The target is large ribosomal subunit protein uL30 from Acidobacteriota: MPRKAKSPEAKAKASKRPAKKVTTAKSAKAKPPAAGDTIRIQYYRSFIAAPRTHKEVVRSLGITKLNQIVERPNTPSMRGAVAKVPHLLRLVE

The starting antibody Fv, with heavy (H:) and light (L:) chains each numbered sequentially and target residues left unprefixed, was: VH: EVKLEESGGGLVQPGGSMKLSCVASRFTISNARMNWVRQSPEKGLEWVAQIRNIALGAATHYAESVKGRFTISRDDSKSSVYLQMNNLRAEDTGIYYCTGGNYGNWGQGTLVTVSA VL: DIVMTQAAPSVPVTPGESVSISCRSSKSLNEYFPFDQLYWFLQRPGQSPQLLIYRASNRASGVPDRFSGSGSGTAFTLRISRVEAEDVGVYYCMQNLGSPRTFGAGTKLELK

Predicted complex (target, then binder):
């Protein structure tokens, strides 16, 4: 599902994710990160035209909707994952 | 246990300058965003500035009330974060806290008083 | 800027009883996020703020389970069951969607 509005706000867009399917572990929406420092990764451009390996990076982050932001530990490995597909994923504040 | 210690506060005249320091121990700041948050009786808690870790370009963000006057910086080799405050105003008076770990760790605060 | 409203400036409580503290935001705190970006802090007299709850409902390390957070979107509640004397202080909510982060004005918990 590329987009889902969650807010009646006039702002650009809002999304809420009550129903994602594809993940077998759907519920595999990762448990919230600990209170420690995190990075915020936004899926800002559709992967429809992307190679399968890049689509898998996006899916491995548990992202289901365009513009969705996920929060992950601020580690070299997580930063590296974002850097692998900078045309689809970006860090936001 | 993680410890953040602020220093450098004191009394300063309006228009003056002051530099605050925050030293971390038992906390690796090289992978962390670091923040300054201030507190006053009139405004309560007020986020002031953030600096991202160096590997991510050390990007900075500021509250509108301090943009152009305050500069946040970091020196990871000294486990330190700084807040350079210029052109201080009475409304900048308060206790300044350094916080990291996504607001999970706070220092004890350092008092800044801006008064004639 | 997102306005965080804590309507009650103080709440009296008898030790052993339960209390709820409310916080409302002027904007939904789950826009684009799978969780609400709402944080709760306790500031005891003479101390710095202490994180109690992150992302609306997760207890920070070392926080007793008598503290719990709930709510979503624009309305949030911190519940403290079996209040103890050490729970006295000011409770703040904060939104962590992005810059600038903003705090509520605080709710002071006082023993009757």
């Amino acid at each position: 599902m590329p987009r889902k509005a969650k807010s009646p706000e006039a702002k650009a867009k809002a999304s809420k994710r009550p129903a994602k399917k594809v993940t077998t572990a759907k519920s595999a929406k990762a448990k919230p990160p600990a209170a420690g420092d995190t990075i915020r990764i936004q899926y800002y451009r559709s992967f429809i035209a992307a190679p399968r390996t890049h689509k898998e990076v996006v899916r491995s982050l548990g992202i289901t909707k365009l513009n969705q932001i996920v929060e992950r530990p601020n580690t070299p490995s997580m930063r590296g994952a974002v850097a692998k597909v900078p045309h689809l994923l970006r860090l936001v504040e | 246990e993680v410890k953040l210690e602020e220093s450098g506060g004191g009394l300063v005249q309006p228009g003056g300058s002051m530099k605050l320091s925050c030293v971390a121990s038992r906390f690796t700041i090289s992978n962390a965003r670091m923040n300054w948050v201030r507190q006053s009786p009139e405004k309560g808690l007020e986020w002031v500035a953030q600096i991202r870790n160096i590997a991510l370009g050390a990007a900075t963000h500021y509250a509108e009330s301090v943009k152009g006057r305050f500069t946040i910086s970091r020196d990871d080799s000294k486990s330190s974060v700084y807040l350079q405050m210029n052109n201080l105003r009475a409304e900048d008076t308060g206790i300044y806290y350094c916080t990291g770990g996504n607001y999970g760790n706070w220092g004890q605060g350092t008092l800044v008083t801006v008064s004639a | 800027d997102i306005v965080m409203t804590q309507a009650a400036p103080s709440v009296p409580v008898t030790p052993g009883e339960s209390v709820s503290i409310s916080c409302r935001s002027s904007k939904s705190l789950n826009e684009y996020f799978p969780f609400d970006q709402l944080y709760w802090f306790l500031q005891r007299p003479g101390q710095s703020p202490q994180l109690l709850i992150y992302r609306a409902s997760n207890r920070a390390s070392g926080v007793p389970d008598r503290f719990s957070g709930s709510g979503s979107g624009t309305a949030f509640t911190l519940r403290i069951s079996r209040v103890e004397a050490e729970d006295v202080g000011v409770y703040y909510c904060m939104q962590n969607l992005g810059s600038p982060r903003t705090f509520g004005a605080g709710t002071k918990l006082e023993l009757k």

Every structure and change in binding described here was predicted, and none was measured.

The first mutant, H:A32R + H:L56Y, was predicted to bind more weakly than the start. H:A32 had rested against the target's D37, and H:L56 against R79 and L91. The mutant could not be placed reliably, so contacts offered no explanation.

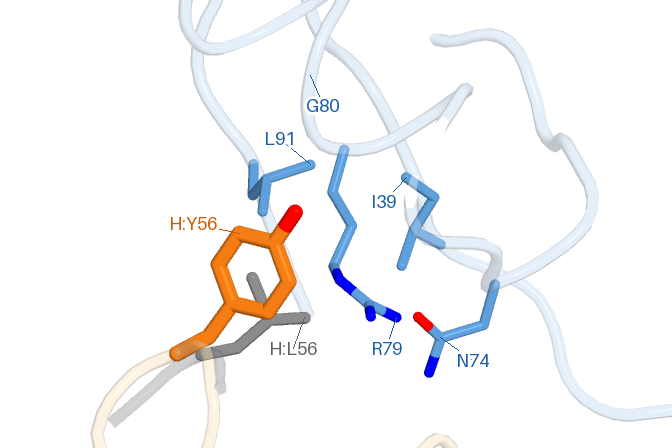
H:L56Y near target I39, N74, R79 and L91, laid onto the earlier pose, with the old side chain gray, the new one orange and target residues blue. Here and below, any dashes link polar atoms that lie close in one sampled model; the description keeps to bonds found in a majority of the models.

H:R52N + L:P34D came out ahead in the prediction and became the best design so far. In heavy CDR2, asparagine gave up the arginine's hydrogen bond to the V92 backbone. In light CDR1, where proline had grazed I69, aspartate lay against V70 and formed a salt bridge with R72. That charge pairing may have helped, but the pose also shifted, and neither replacement was tested alone.

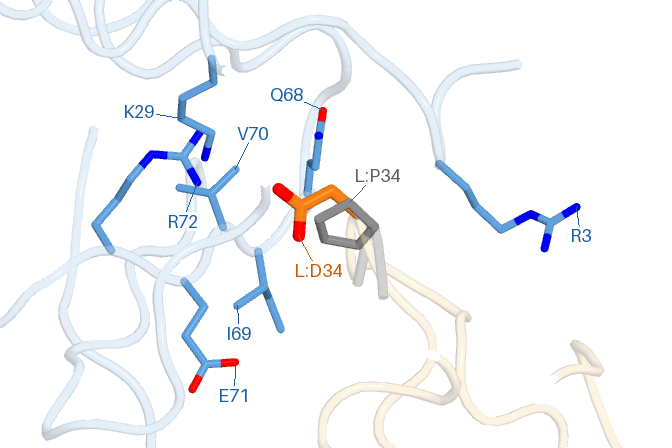
L:P34D beside target I69, V70 and R72.

With L:S99L + L:R101K, predicted binding was essentially unchanged. These light CDR3 replacements cost a backbone hydrogen bond and a salt bridge, both to E93, while the lysine kept a positive charge near R40. The bridge to R72 also went, but new contacts with T38 and P33 may have compensated.

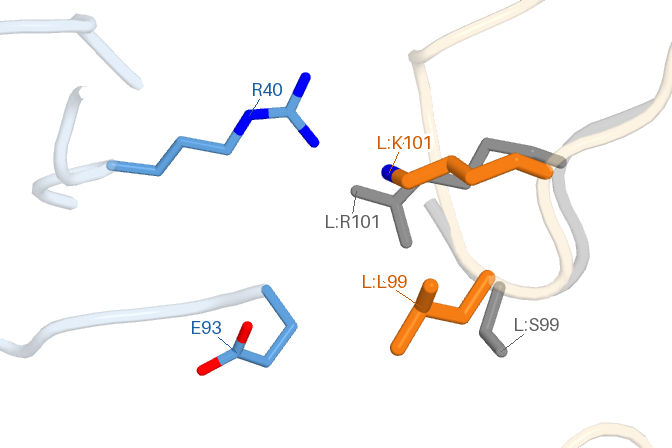
L:S99L and L:R101K with target R40 and E93.

H:G104E finished level in the prediction. The heavy CDR3 glycine had no stable contact, and glutamate reached A35. Alanine offers a carboxylate no charged partner, which may be why the extra contact brought nothing.

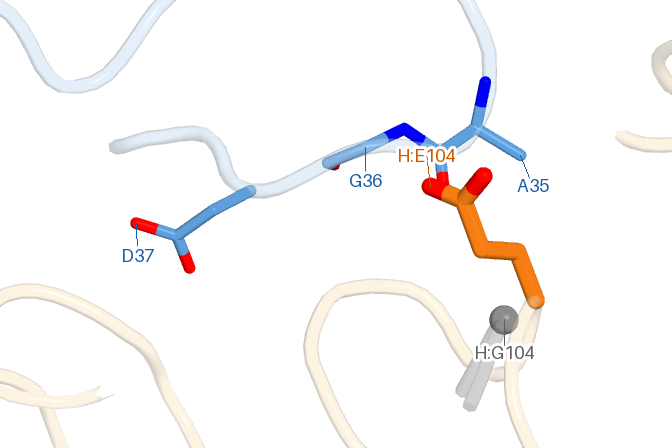
H:G104E near target A35, G36 and D37.

H:L56W + L:G98D was predicted to bind more weakly. Tryptophan extended the leucine's L91 contact to I39, R79 and V82 and hydrogen-bonded to N74. Aspartate found no steady partner where glycine had brushed R40 and E93. The pose moved, breaking the R72 bridge and the bond from L:S99 to E93, so a richer local contact may have come at the expense of the overall fit.

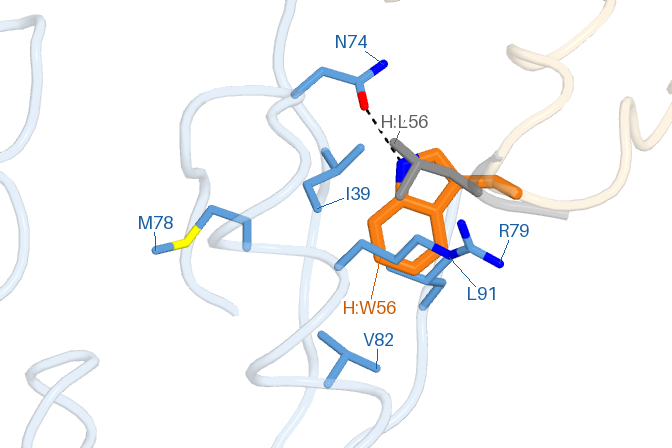
H:L56W among target I39, N74, R79, V82 and L91, with the old binder laid onto the new pose.

L:G98H made no real difference to the prediction. Histidine only skimmed E93, and a shift in pose traded the R72 bridge for hydrogen bonds to R79 and T38. This position appeared to be peripheral.

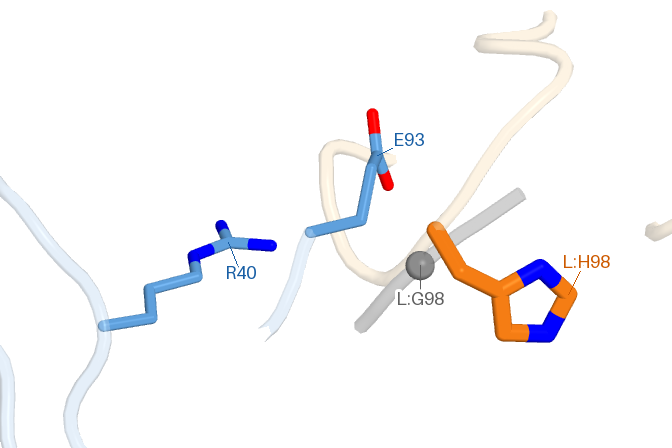
L:G98H near target R40 and E93.

H:L56M + L:D34P fell far behind in the prediction. Methionine met L91 just as leucine had, while the restored proline surrendered the V70 contact and the R72 bridge. That pointed toward the proline, although other mutants had lost the bridge harmlessly and methionine could not be cleared.

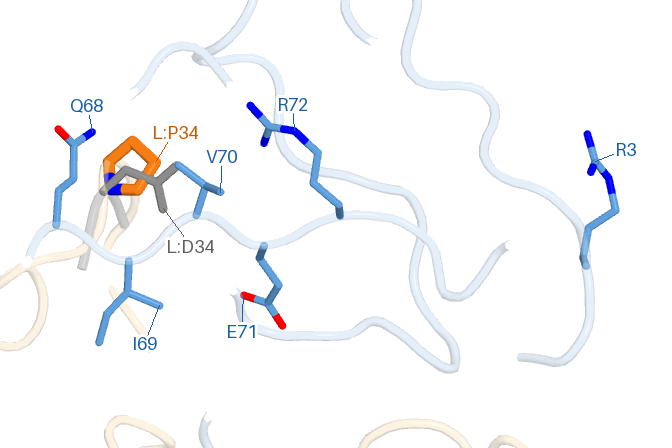
L:D34P beside target I69, V70 and R72.

H:L56Y alone was predicted to bind more tightly and was carried forward. Where leucine had touched only L91, tyrosine packed against I39, L91 and V92 and hydrogen-bonded to the backbone of R40 and V92. A ring with a polar tip seems well suited to hydrophobic strand residues flanked by accessible backbone. The result also cast suspicion on H:A32R in the first mutant.

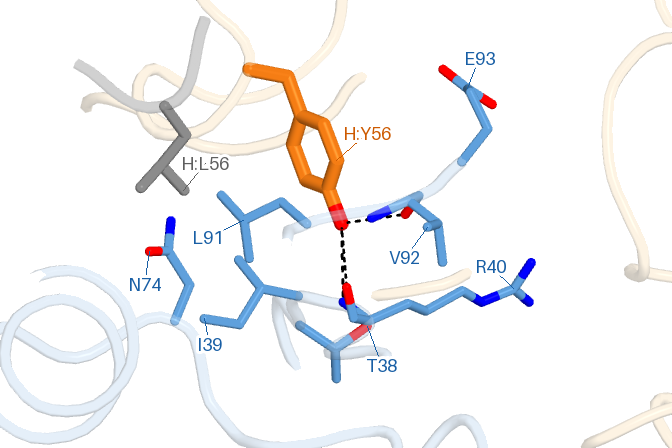
H:L56Y with target I39, R40, L91 and V92.

H:N53S + L:D34S came out behind in the prediction. In heavy CDR2, serine exchanged the asparagine's bonds to D37 and the T38 backbone for one to N74. The light-chain serine bonded to Q68, where aspartate had by then only lightly touched Q68, I69 and V70. Either the lost bonds or the lost charge could have been responsible.

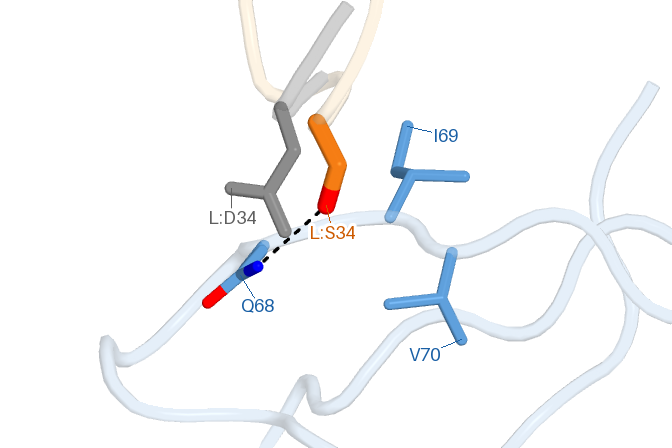
L:D34S beside target Q68, I69 and V70.

Tighter binding was predicted for H:N53S + L:Y32G, which became the best design so far. H:S53 again bonded to N74. Glycine shed the tyrosine's packing on N67 and I69 but preserved the backbone-to-backbone hydrogen bond with I69. Removing bulk may have let light CDR1 settle against this strand, though the contacts did not establish that. Since the last two mutants shared H:N53S, their difference lay in the light chain.

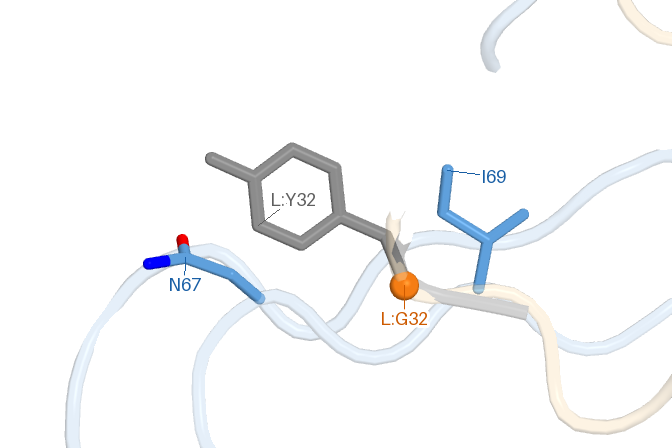
L:Y32G beside target N67 and I69.

L:F33E + L:Y54F was predicted to bind far more weakly. Glutamate formed a salt bridge with R40 and still touched I69, but replaced a ring that had covered both. At framework position L:54, losing the hydroxyl removed a hydrogen bond to the P33 backbone, and heavy CDR2 lost its bonds to E93 and N74. The new charge pair apparently could not repay these losses.

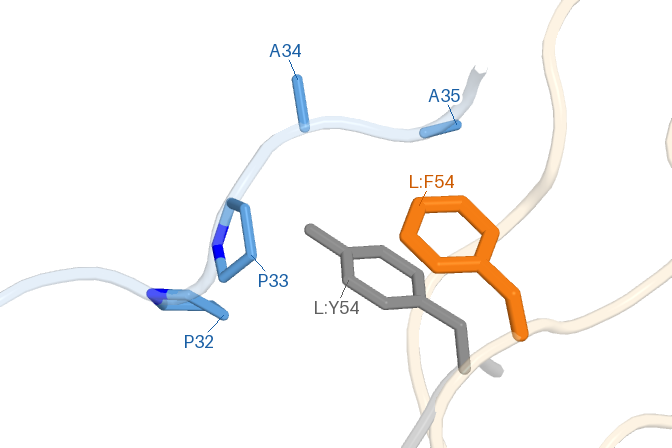
L:Y54F beside target P33, A34 and A35.

H:R33G dropped far behind in the prediction. The heavy CDR1 arginine had hydrogen-bonded to both the backbone and side chain of T38. Glycine managed only a backbone bond to D37, and L:Y54 lost its hold on P33. The arginine's anchoring role evidently outweighed any repulsion from nearby R40.

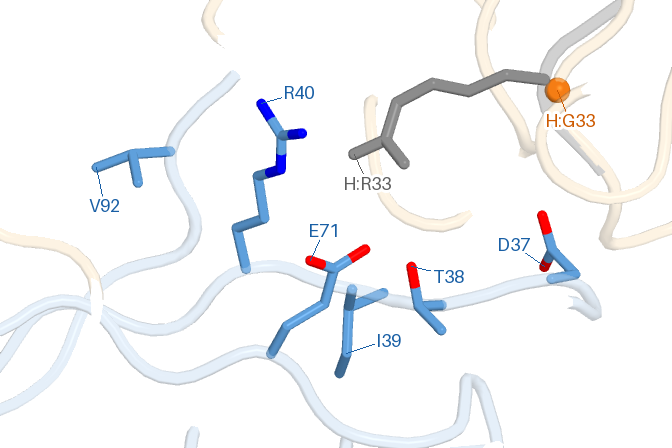
H:R33G near target D37, T38 and R40.

L:F35W + L:R101F came out ahead in the prediction, and both replacements were kept. Tryptophan lay on P33 as phenylalanine had, while L:F101 made no lasting contact but removed a positive charge near R40. H:N102 also gained a bond to the G36 backbone. Relief of repulsion was plausible, and consistent with the lack of gain from lysine earlier, but the broader ring against proline may also have contributed.

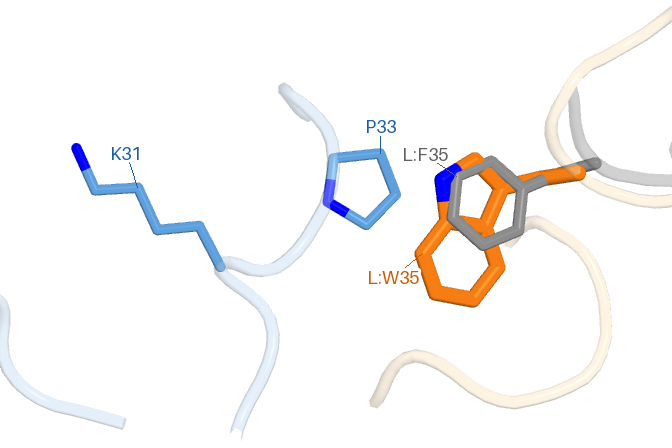
L:F35W near target K31 and P33.

For H:N31Y, much weaker binding was predicted. Tyrosine kept the backbone bond and packing with N74, but merely leaned on R79 where asparagine had hydrogen-bonded to it. This spot seemed to prefer a compact hydrogen-bond acceptor to an aromatic surface.

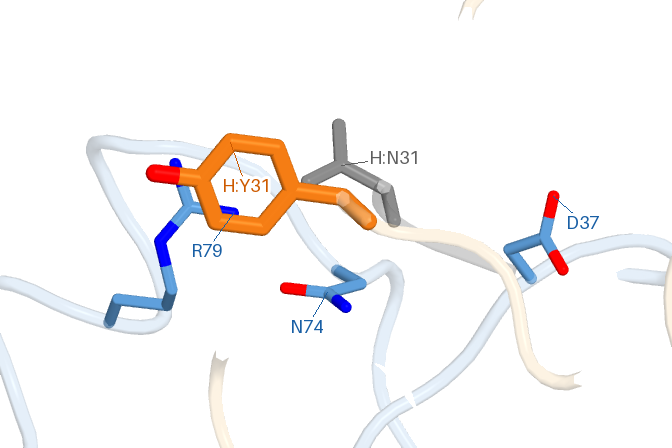
H:N31Y with target N74 and R79.

L:G32A + L:L97H also came out far behind in the prediction. Both positions retained their backbone bonds, to I69 and R40 respectively, and alanine added packing on I69. The losses appeared in the heavy chain, where H:N31 released R79 and H:N102 released G36 and T38. Either replacement might have disturbed the seating of the Fv, and the local contacts did not say which.

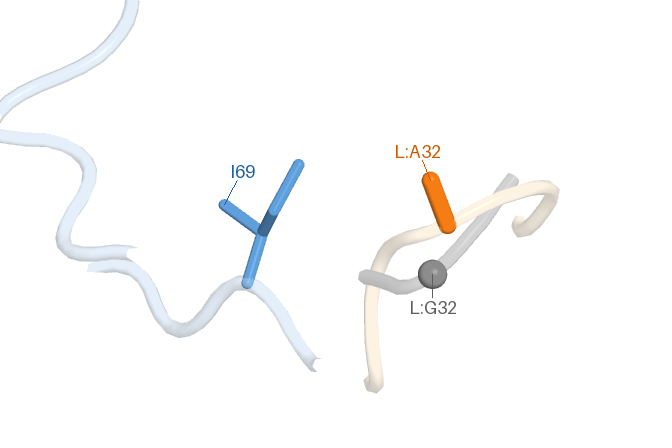
L:G32A beside target I69.

H:A32R + H:N52A was predicted to bind far more weakly. H:A32 had been just within reach of D37, and H:N52 had come to hydrogen-bond with E93, which an alanine side chain cannot do. No trustworthy pose emerged. The same had happened in the other mutant carrying H:A32R, suggesting that arginine fits poorly there despite the neighboring acid.

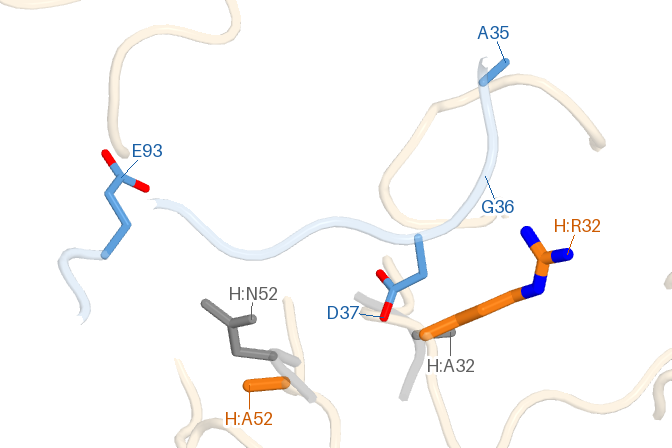
H:A32R and H:N52A with target D37 and E93.

H:Y56S + L:L97I ended far behind in the prediction. Isoleucine preserved the backbone bond to R40, but serine scarcely reached I39 and L91 and lost the tyrosine's bonds to the R40 and V92 backbone. Neighboring bonds to E93 and N74 disappeared too. Given the earlier gain from tyrosine alone, its removal was the likelier cause.

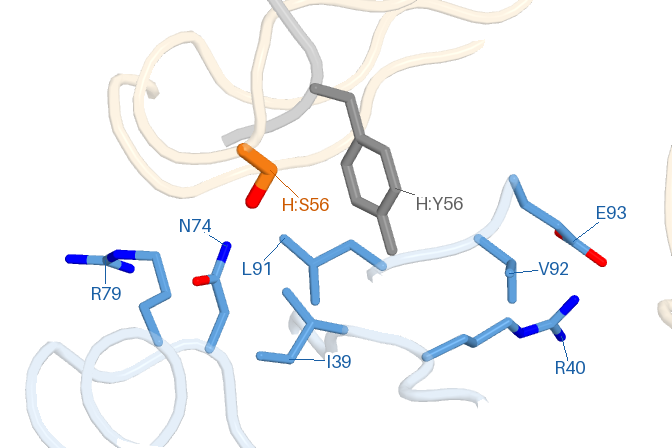
H:Y56S near target I39, R40, L91 and V92.

The best design overall carried H:R52N + H:N53S + H:L56Y + L:Y32G + L:P34D + L:F35W + L:R101F. It had a confidently modelled interface and was predicted to bind far more tightly than the start: VH: EVKLEESGGGLVQPGGSMKLSCVASRFTISNARMNWVRQSPEKGLEWVAQINSIAYGAATHYAESVKGRFTISRDDSKSSVYLQMNNLRAEDTGIYYCTGGNYGNWGQGTLVTVSA VL: DIVMTQAAPSVPVTPGESVSISCRSSKSLNEGFDWDQLYWFLQRPGQSPQLLIYRASNRASGVPDRFSGSGSGTAFTLRISRVEAEDVGVYYCMQNLGSPFTFGAGTKLELK

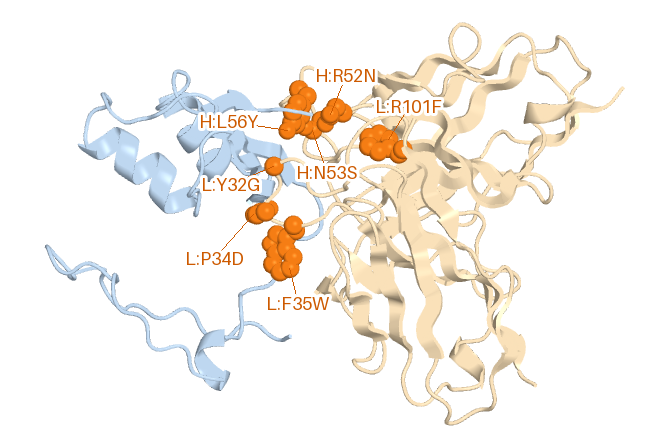
The whole final complex, with the target pale blue, the binder pale orange and side chains that differ from the start as orange spheres.

On this target, the predictions favor tyrosine at H:56, covering I39, L91 and V92 while bonding to the backbone. They favor arginine at H:33 for T38 and a compact polar residue, asparagine, at H:31 for N74 and R79. Single replacements support these choices.

The remaining preferences rest on paired replacements and are less certain. Small polar side chains at H:52 and H:53 served E93 and N74. Along the I69 strand, the favored arrangement was glycine at L:32, a ring at L:33 and aspartate at L:34 facing R72. Around P33 it was tryptophan at L:35 and tyrosine at L:54. Near R40, the best design kept leucine at L:97 and an uncharged residue at L:101.

The predictions argue against arginine at H:32, an aromatic at H:31 and shrinking H:33 or H:56. They also discourage adding a contact or salt bridge at the cost of existing hydrogen bonds, especially those to the target's backbone.